# A minibinder against a Bacteroidota cytochrome c domain-containing protein

Target sequence: MRRLILATLVLVGAGCAQPSTDNSILQSRIDSLQSKLDNAYAPGLGEFMMGIQEHHAKLWFAGTSGNWKLAAFETGEIKETLDDVRKYCTDRPEITQLPMIDPALDSVNAAIGRQHVAGFKSAFVLLTSTCNNCHLATKHEFNVIQIPVTPPITNQVYTPPVGKATPDKR

Starting binder: MSEFTFDDYFDLNAQAFRVLDSAFDPDVSDEEFERELGRFARRAEELARSAKDPKIAERVTRYYGLAEREILAVRRE

Computed backbone of the complex, before any changes:
Amino acid sequence: MRRLILATLVLVGAGCAQPSTDNSILQSRIDSLQSKLDNAYAPGLGEFMMGIQEHHAKLWFAGTSGNWKLAAFETGEIKETLDDVRKYCTDRPEITQLPMIDPALDSVNAAIGRQHVAGFKSAFVLLTSTCNNCHLATKHEFNVIQIPVTPPITNQVYTPPVGKATPDKR
Amino acid sequence: MSEFTFDDYFDLNAQAFRVLDSAFDPDVSDEEFERELGRFARRAEELARSAKDPKIAERVTRYYGLAEREILAVRRE
């Protein structure tokens, strides 16, 4: 009986890489990038409301001056900023009240499309009332918005550029 | 919940927007328009009277009174 001594050379360490480790590394990278996205800076509700307040004040002077293109621009900026509030302030209970503002902005846009100053003033008063109604409903009643008294920025021209202004008897 | 609900404001604003649209509409008679405007004004007064908070009552009266005045100005243009 010959005993064959097989020298079992186990090449340990010849397989330095496991195919499954590439998926774990990729998943760790995805998780890290997701965490960086989740923690990216987003403005708070107060910062968005500062922007809305500026555009609200500019809107009044544009519309009452018959600068309908500027009025449409400022109304659009308010709408875009409110869309940003809906997107970035999802943890705020105030978001549930935002649908109230949409009909008011539509009414302002309609008056701008009609190029009618008294219609614009009506729609703007209702928009301002809606700002205050939302503040009341969200326990921010101390934050009262009024019809603007003075322009928010001193270097803006509100009258229409050269040419025919719409009727201004109102 | 406050004396005014979100639905009360939404309904009043929707009514105001319809009256504003009527102010522009030449197919709406002056008598019909004045009835619609009067109904809006009365609804605003009812909501102001139902408000227990005098700041809310004053706000409703002032802003919807301004809206009524400007809507009437649209019609008379």

All structures and binding effects here are model predictions, and experiments might show something different.

## Round 1: Glu24 and Ile60

Putting glutamate in place of the binder's Phe24 and isoleucine in place of its Val60 is predicted to diminish binding. In the parent, here the starting design, Phe24 lies against the target's Arg114, His116 and Gly119, while Val60 has no stable partner. The mutant cannot be placed reliably on the target, so contacts offer no explanation. The parent stays.

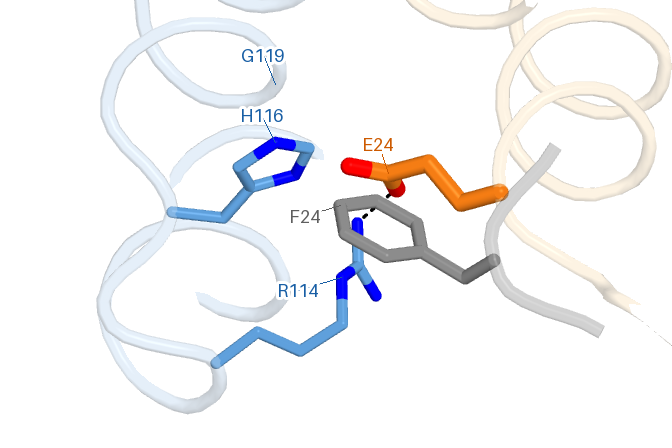
Glutamate in place of Phe24 near Arg114, His116 and Gly119, with the old side chain gray, the new one orange and target residues blue. These views use one predicted model apiece and draw its polar contacts as dashes; the description keeps to bonds found in a majority of the models.

## Round 2: Ile24 and Ile59

With isoleucine in place of both Phe24 and Arg59, predicted affinity is much lower. The pair removes the ring beside the target's Arg114 and the long side chain resting on its Asn132. No dependable complex emerges to tell us which matters more.

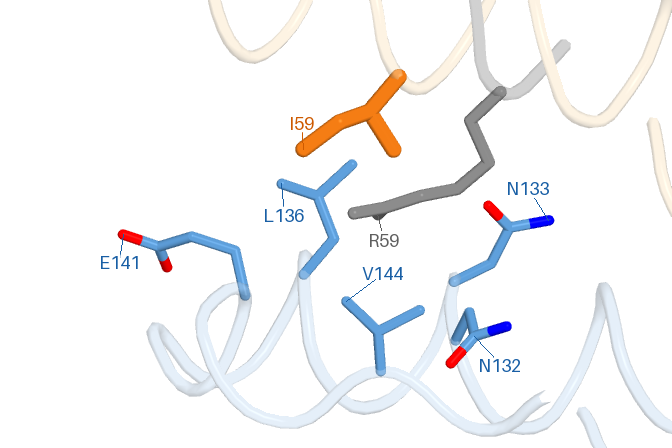
Isoleucine in place of Arg59, near the target's Asn132, Leu136 and Glu141.

## Round 3: Arg6, Val20 and Arg70

Arginine in place of Phe6, valine in place of Leu20 and arginine in place of Glu70 are together expected to hurt badly. In the parent, Phe6 covers the target's Gln97 and Met100, Leu20 meets Ser122, and Glu70 lies along Lys121 and Ser122. A positive charge beside methionine or lysine could be costly, but the mutant's placement is too uncertain to check.

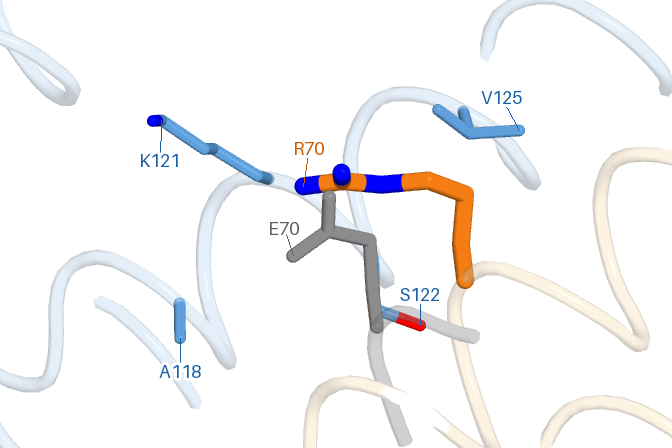
Arginine in place of Glu70, near the target's Lys121 and Ser122.

## Round 4: Leu67

Leucine in place of Ala67 is far inferior by the score. The alanine touches the target's Leu126, a seemingly reasonable neighbor for a larger hydrophobic group. Yet the model finds no convincing binding mode, leaving the loss unexplained. We keep the starting design.

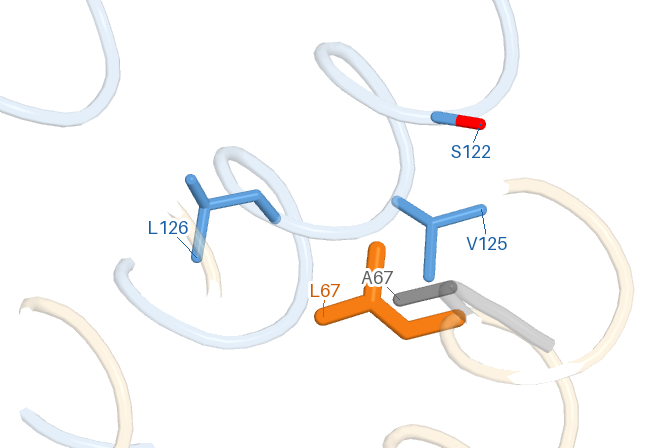
Leucine in place of Ala67, near the target's Val125 and Leu126.

## Round 5: Glu24, Leu67 and Thr74

Glutamate in place of Phe24, leucine in place of Ala67 and threonine in place of Val74 are predicted to boost binding, and this becomes the parent. Glu24 forms a salt bridge with the target's Arg114 and a hydrogen bond to His116, while Leu67 reaches Val125 as well as Leu126. Where valine only leaned on His116 and Ala118, Thr74 hydrogen-bonds to Ser122 and the Ala118 backbone.

Two of these mutations appeared in losing designs, so context evidently matters. Threonine is the new ingredient and may help seat the third helix, but it is never tested alone.

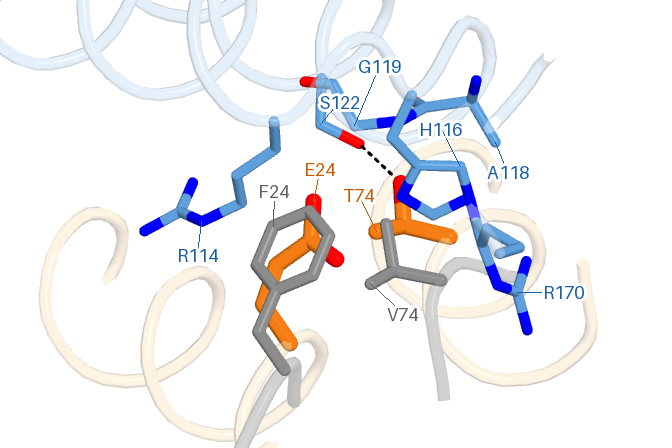
Threonine in place of Val74 and glutamate in place of Phe24, with the target's Arg114, His116, Ala118 and Ser122.

## Round 6: Phe9

Predicted affinity is higher with phenylalanine in place of Tyr9, and the mutation is kept. Tyrosine touched the target's Asn133 and Leu136, whereas phenylalanine holds only Asn133 in this model, so added contact is not the explanation. Perhaps it pays to shed a hydroxyl that had no hydrogen-bond partner on the target.

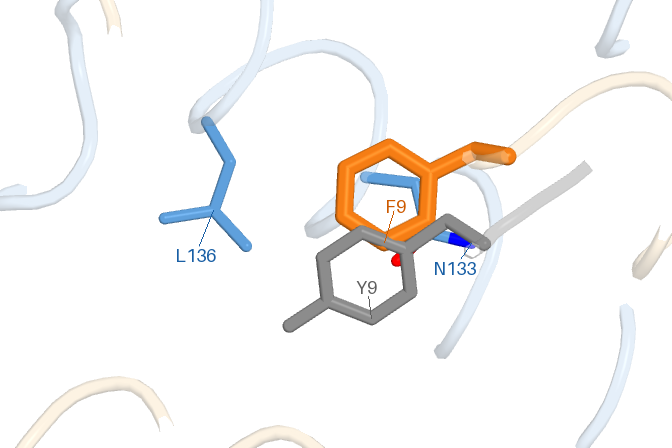
Phenylalanine in place of Tyr9, beside the target's Asn133 and Leu136.

## Round 7: Arg24

Arginine in place of Glu24 is predicted to be very harmful. The glutamate paired with the target's Arg114 and hydrogen-bonded to His116. The mutant has no trustworthy docked structure, but exchanging attraction to Arg114 for repulsion is a likely cause.

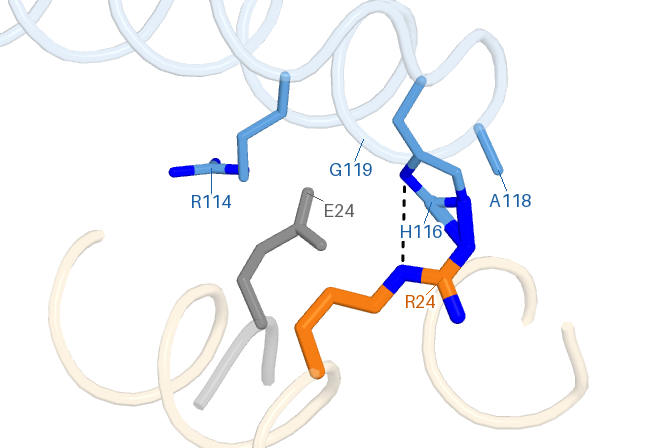
Arginine in place of Glu24, near the target's Arg114 and His116.

## Round 8: Tyr4, Leu17 and His67

Tyrosine in place of Phe4, leucine in place of Phe17 and histidine in place of Leu67 sharply lower predicted affinity. In the parent, Phe4 only grazes the target's Leu136, Phe17 meets Ser107, and Leu67 covers Val125 and Leu126. Polar histidine seems a poor match for that greasy pair, though three changes and an unresolved binding mode leave this a guess.

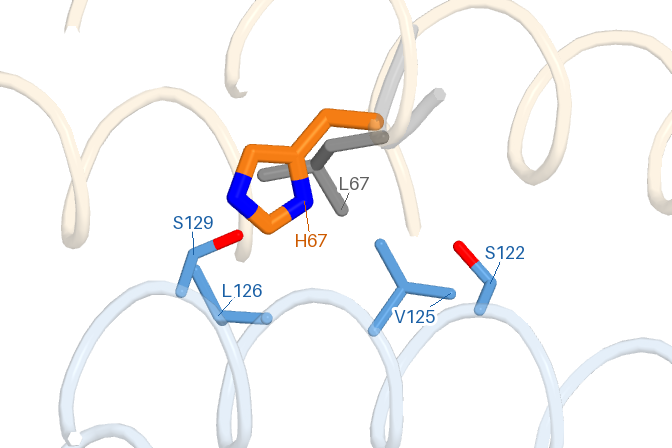
Histidine in place of Leu67, near the target's Val125 and Leu126.

## Round 9: Ser77

Serine in place of Glu77 is expected to help, and it joins the parent. At the binder's C-terminus, glutamate was resting against the target's Ala118. Serine instead hydrogen-bonds to His116, suggesting that a short polar group fits this edge well.

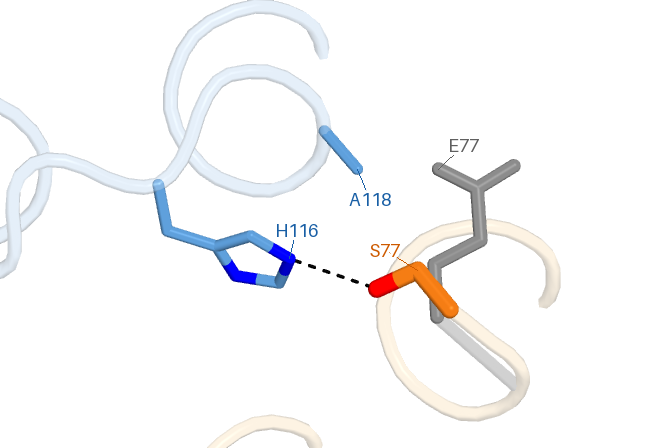
Serine in place of Glu77, with the target's His116 and Ala118.

## Round 10: Glu11 and Glu63

The design with glutamate in place of both Asp11 and Tyr63 is superior by the score, and both mutations carry forward. Position 11 has no lasting contact before or after. Glu63 keeps tyrosine's hydrogen bond to the target's Asn132 but gives up Ser129, and the binder's Asn13 gains a hydrogen bond to Asn133. That polar network may be the benefit, although the two mutations are not separated.

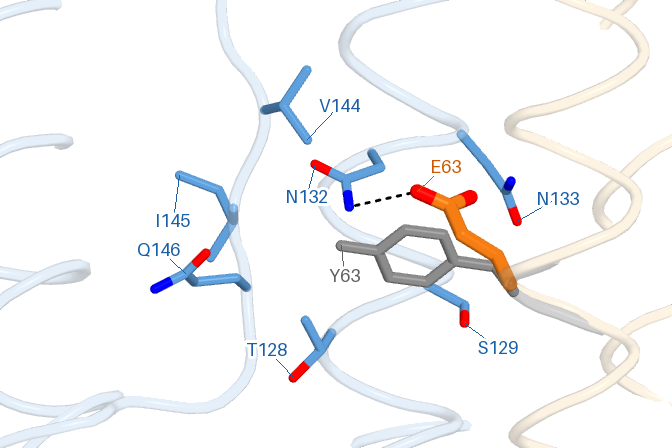
Glutamate in place of Tyr63, near the target's Ser129, Asn132 and Asn133.

## Round 11: Leu9, Arg24 and Ala67

Leucine in place of Phe9, arginine in place of Glu24 and alanine in place of Leu67 are predicted to diminish binding severely. Leu9 loses the target's Met100, which Phe9 reaches in the current parent, and Ala67 loses Val125. Arg24 finds the Gly119 backbone but brings its positive charge close to Arg114, consistent with round 7. The whole binder shifts, taking Phe6 from Gln97, Pro99 and Met100 over to Leu136 and Ala137. The parent stands.

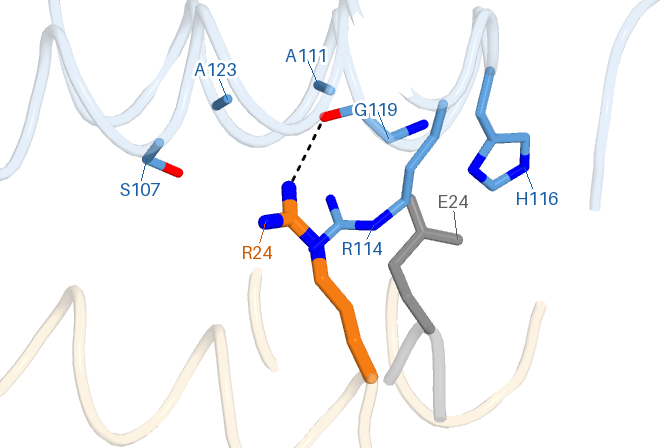
Arginine in place of Glu24, with the target's Arg114, His116 and Gly119.

## Round 12: Tyr6 and Asp24

Tyrosine in place of Phe6 with aspartate in place of Glu24 is inferior by the score. Locally, little looks amiss: Tyr6 keeps the same target neighbors, and Asp24 retains the His116 hydrogen bond while forming salt bridges with Arg114 and Arg170. Elsewhere, contacts reshuffle, with the binder's Phe10 losing Pro103 and Asn13 losing Leu126 and Asn133. Those losses may outweigh the gains; extra salt bridges do not guarantee a better design.

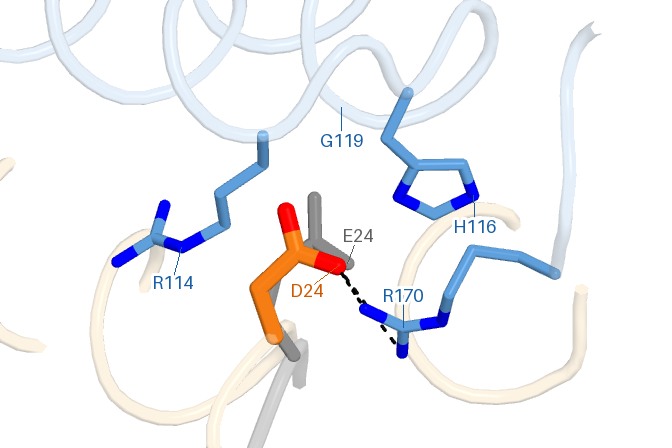
Aspartate in place of Glu24, with the target's Arg114, His116 and Arg170.

## Round 13: Ile20

Isoleucine in place of Leu20 is predicted to be harmless, with no real gain, so leucine stays. Both touch the target's Ser122, and the isomer trades Ala123 for Leu126. Either aliphatic shape apparently serves.

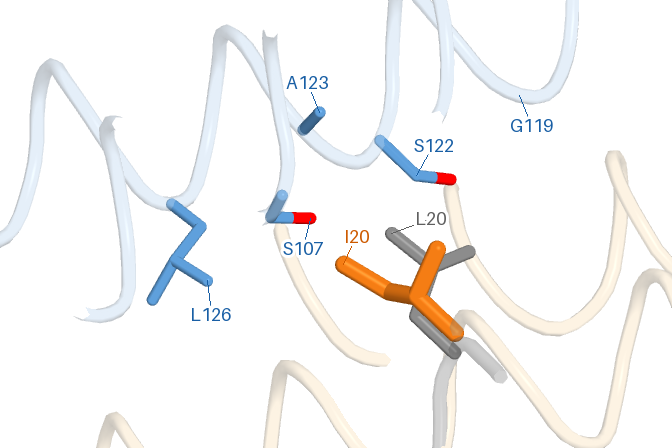
Isoleucine in place of Leu20, near the target's Ser122, Ala123 and Leu126.

## Round 14: Trp17, Gln59 and Ala77

Tryptophan in place of Phe17, glutamine in place of Arg59 and alanine in place of Ser77 leave predicted affinity about level. The larger ring adds the target's Pro103 to Asp106 and Ser107. Gln59 exchanges a hydrogen bond to the Glu141 backbone for contact with Val144, and Ala77 cannot hydrogen-bond to His116. Gains and losses may cancel, and none of the three is kept.

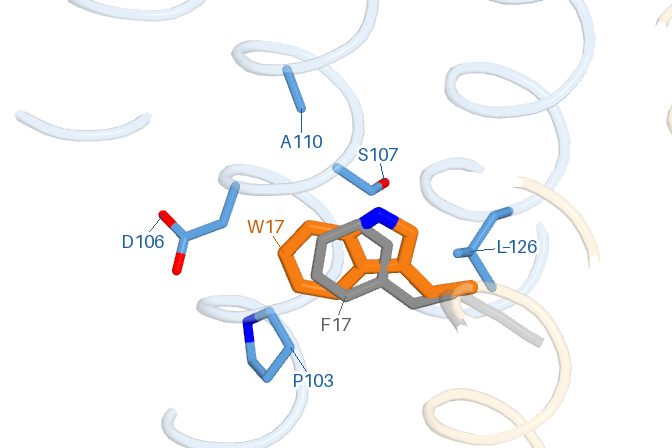
Tryptophan in place of Phe17, with the target's Pro103, Asp106 and Ser107.

## Round 15: Trp74

Tryptophan in place of Thr74 is expected to hurt a great deal. The indole lies against the target's His116, Ala118 and Gly119, but threonine's hydrogen bonds to Ser122 and the Ala118 backbone are gone. Binder residues as distant as Phe10 and Asn13 also lose contacts, as though the bulk disturbs how the helices sit.

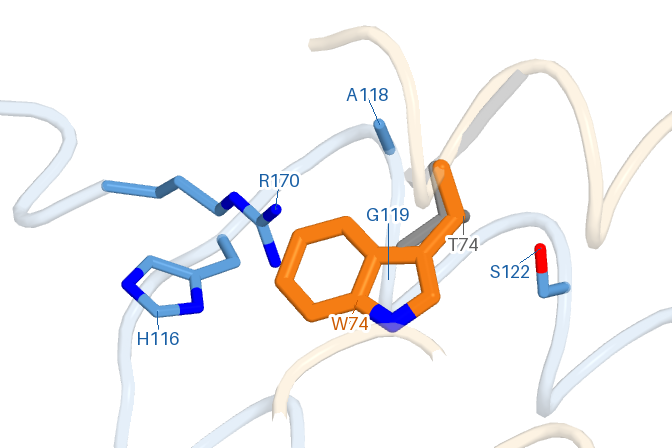
Tryptophan in place of Thr74, with the target's His116, Ala118, Gly119 and Ser122.

## Round 16: Leu10, Glu21 and Gln59

Predicted affinity is much lower with leucine in place of Phe10, glutamate in place of Asp21 and glutamine in place of Arg59. Leu10 keeps the target's Met100 and Pro103 but misses Pro99, Gln59 loses the bond to the Glu141 backbone, and the binder's Asn13 lets go of Asn133. Glu21 preserves the Arg114 salt bridge. Since Gln59 was tolerated in round 14, I suspect the lost ring, but nothing isolates it.

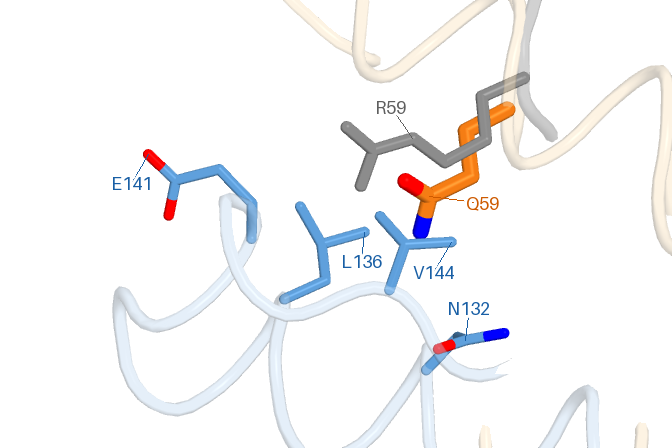
Glutamine in place of Arg59, near the target's Asn132, Glu141 and Val144.

## Round 17: His17

Histidine in place of Phe17 is essentially neutral by the score, and the parent is retained. It keeps the target's Asp106 and Ser107, adds Pro103 and hydrogen-bonds to Ser107. On this partly polar surface, the new bond may simply repay the cost of taking histidine out of water.

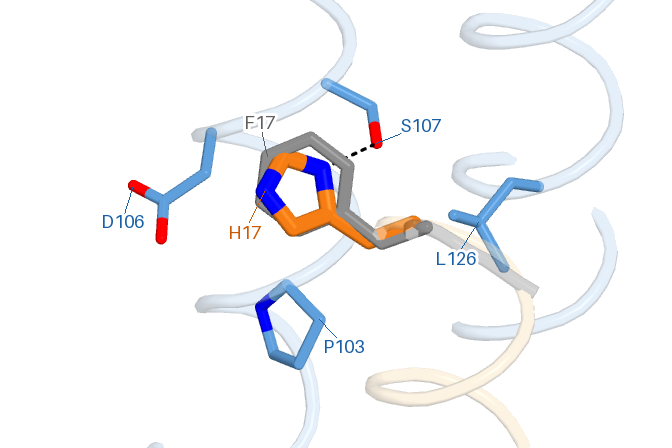
Histidine in place of Phe17, with the target's Pro103, Asp106 and Ser107.

## Round 18: His6

Histidine in place of Phe6 is predicted to be harmful. It gains a hydrogen bond to the target's Gln97 but loses Pro99, while the binder's Phe9 comes off Met100 and Phe10 off Pro103. This patch seems to prefer a nonpolar ring, which fits the setbacks in designs carrying arginine or tyrosine here.

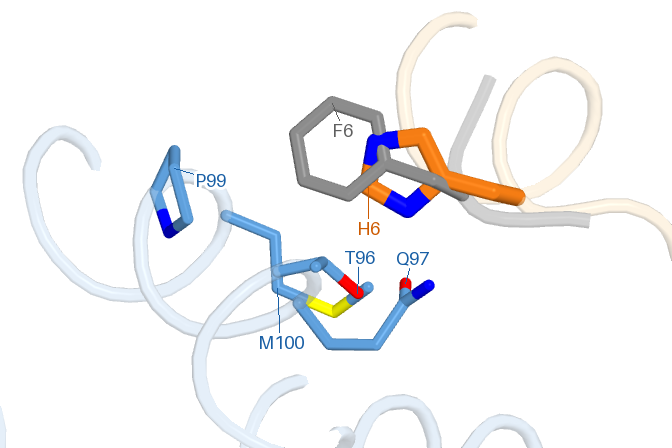
Histidine in place of Phe6, with the target's Gln97, Pro99 and Met100.

## What this target wants from a binder

The best design is the parent from round 10, carrying Phe9, Glu11, Glu24, Glu63, Leu67, Thr74 and Ser77. It is far superior to the start by the score, and its interface is predicted with confidence.

Final binder: MSEFTFDDFFELNAQAFRVLDSAEDPDVSDEEFERELGRFARRAEELARSAKDPKIAERVTREYGLLEREILATRRS

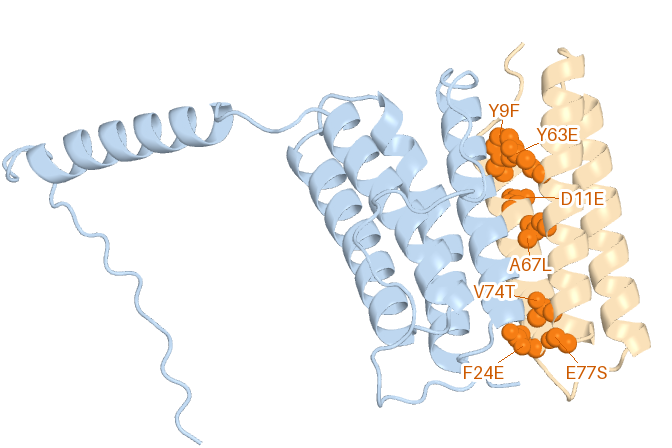
The whole final complex, with the target pale blue, the binder pale orange and side chains that differ from the start as orange spheres.

On the binder's first helix, the predictions favor phenylalanines at 6, 9 and 10 around the target's Met100, with Asn13 hydrogen-bonding to Thr130 and Asn133. Position 17 tolerates other rings, and 20 takes leucine or isoleucine. Farther along, they favor acidic side chains: Asp21 and Glu24 facing the target's Arg114 and His116.

On the third helix, the favored combination is Arg59 at the target's Glu141 backbone, Glu63 at Asn132, Leu67 over Val125 and Leu126, and small, hydroxyl-bearing Thr74 at Ala118 and Ser122. Just beyond, Ser77 reaches His116. Leu67 is supported only in company with Glu24 and Thr74, having fared badly alone.

The predictions argue against positive charge at 24, bulk at 74 and polar side chains at 6, and against assuming that a new hydrogen bond or salt bridge will pay for disturbed packing elsewhere.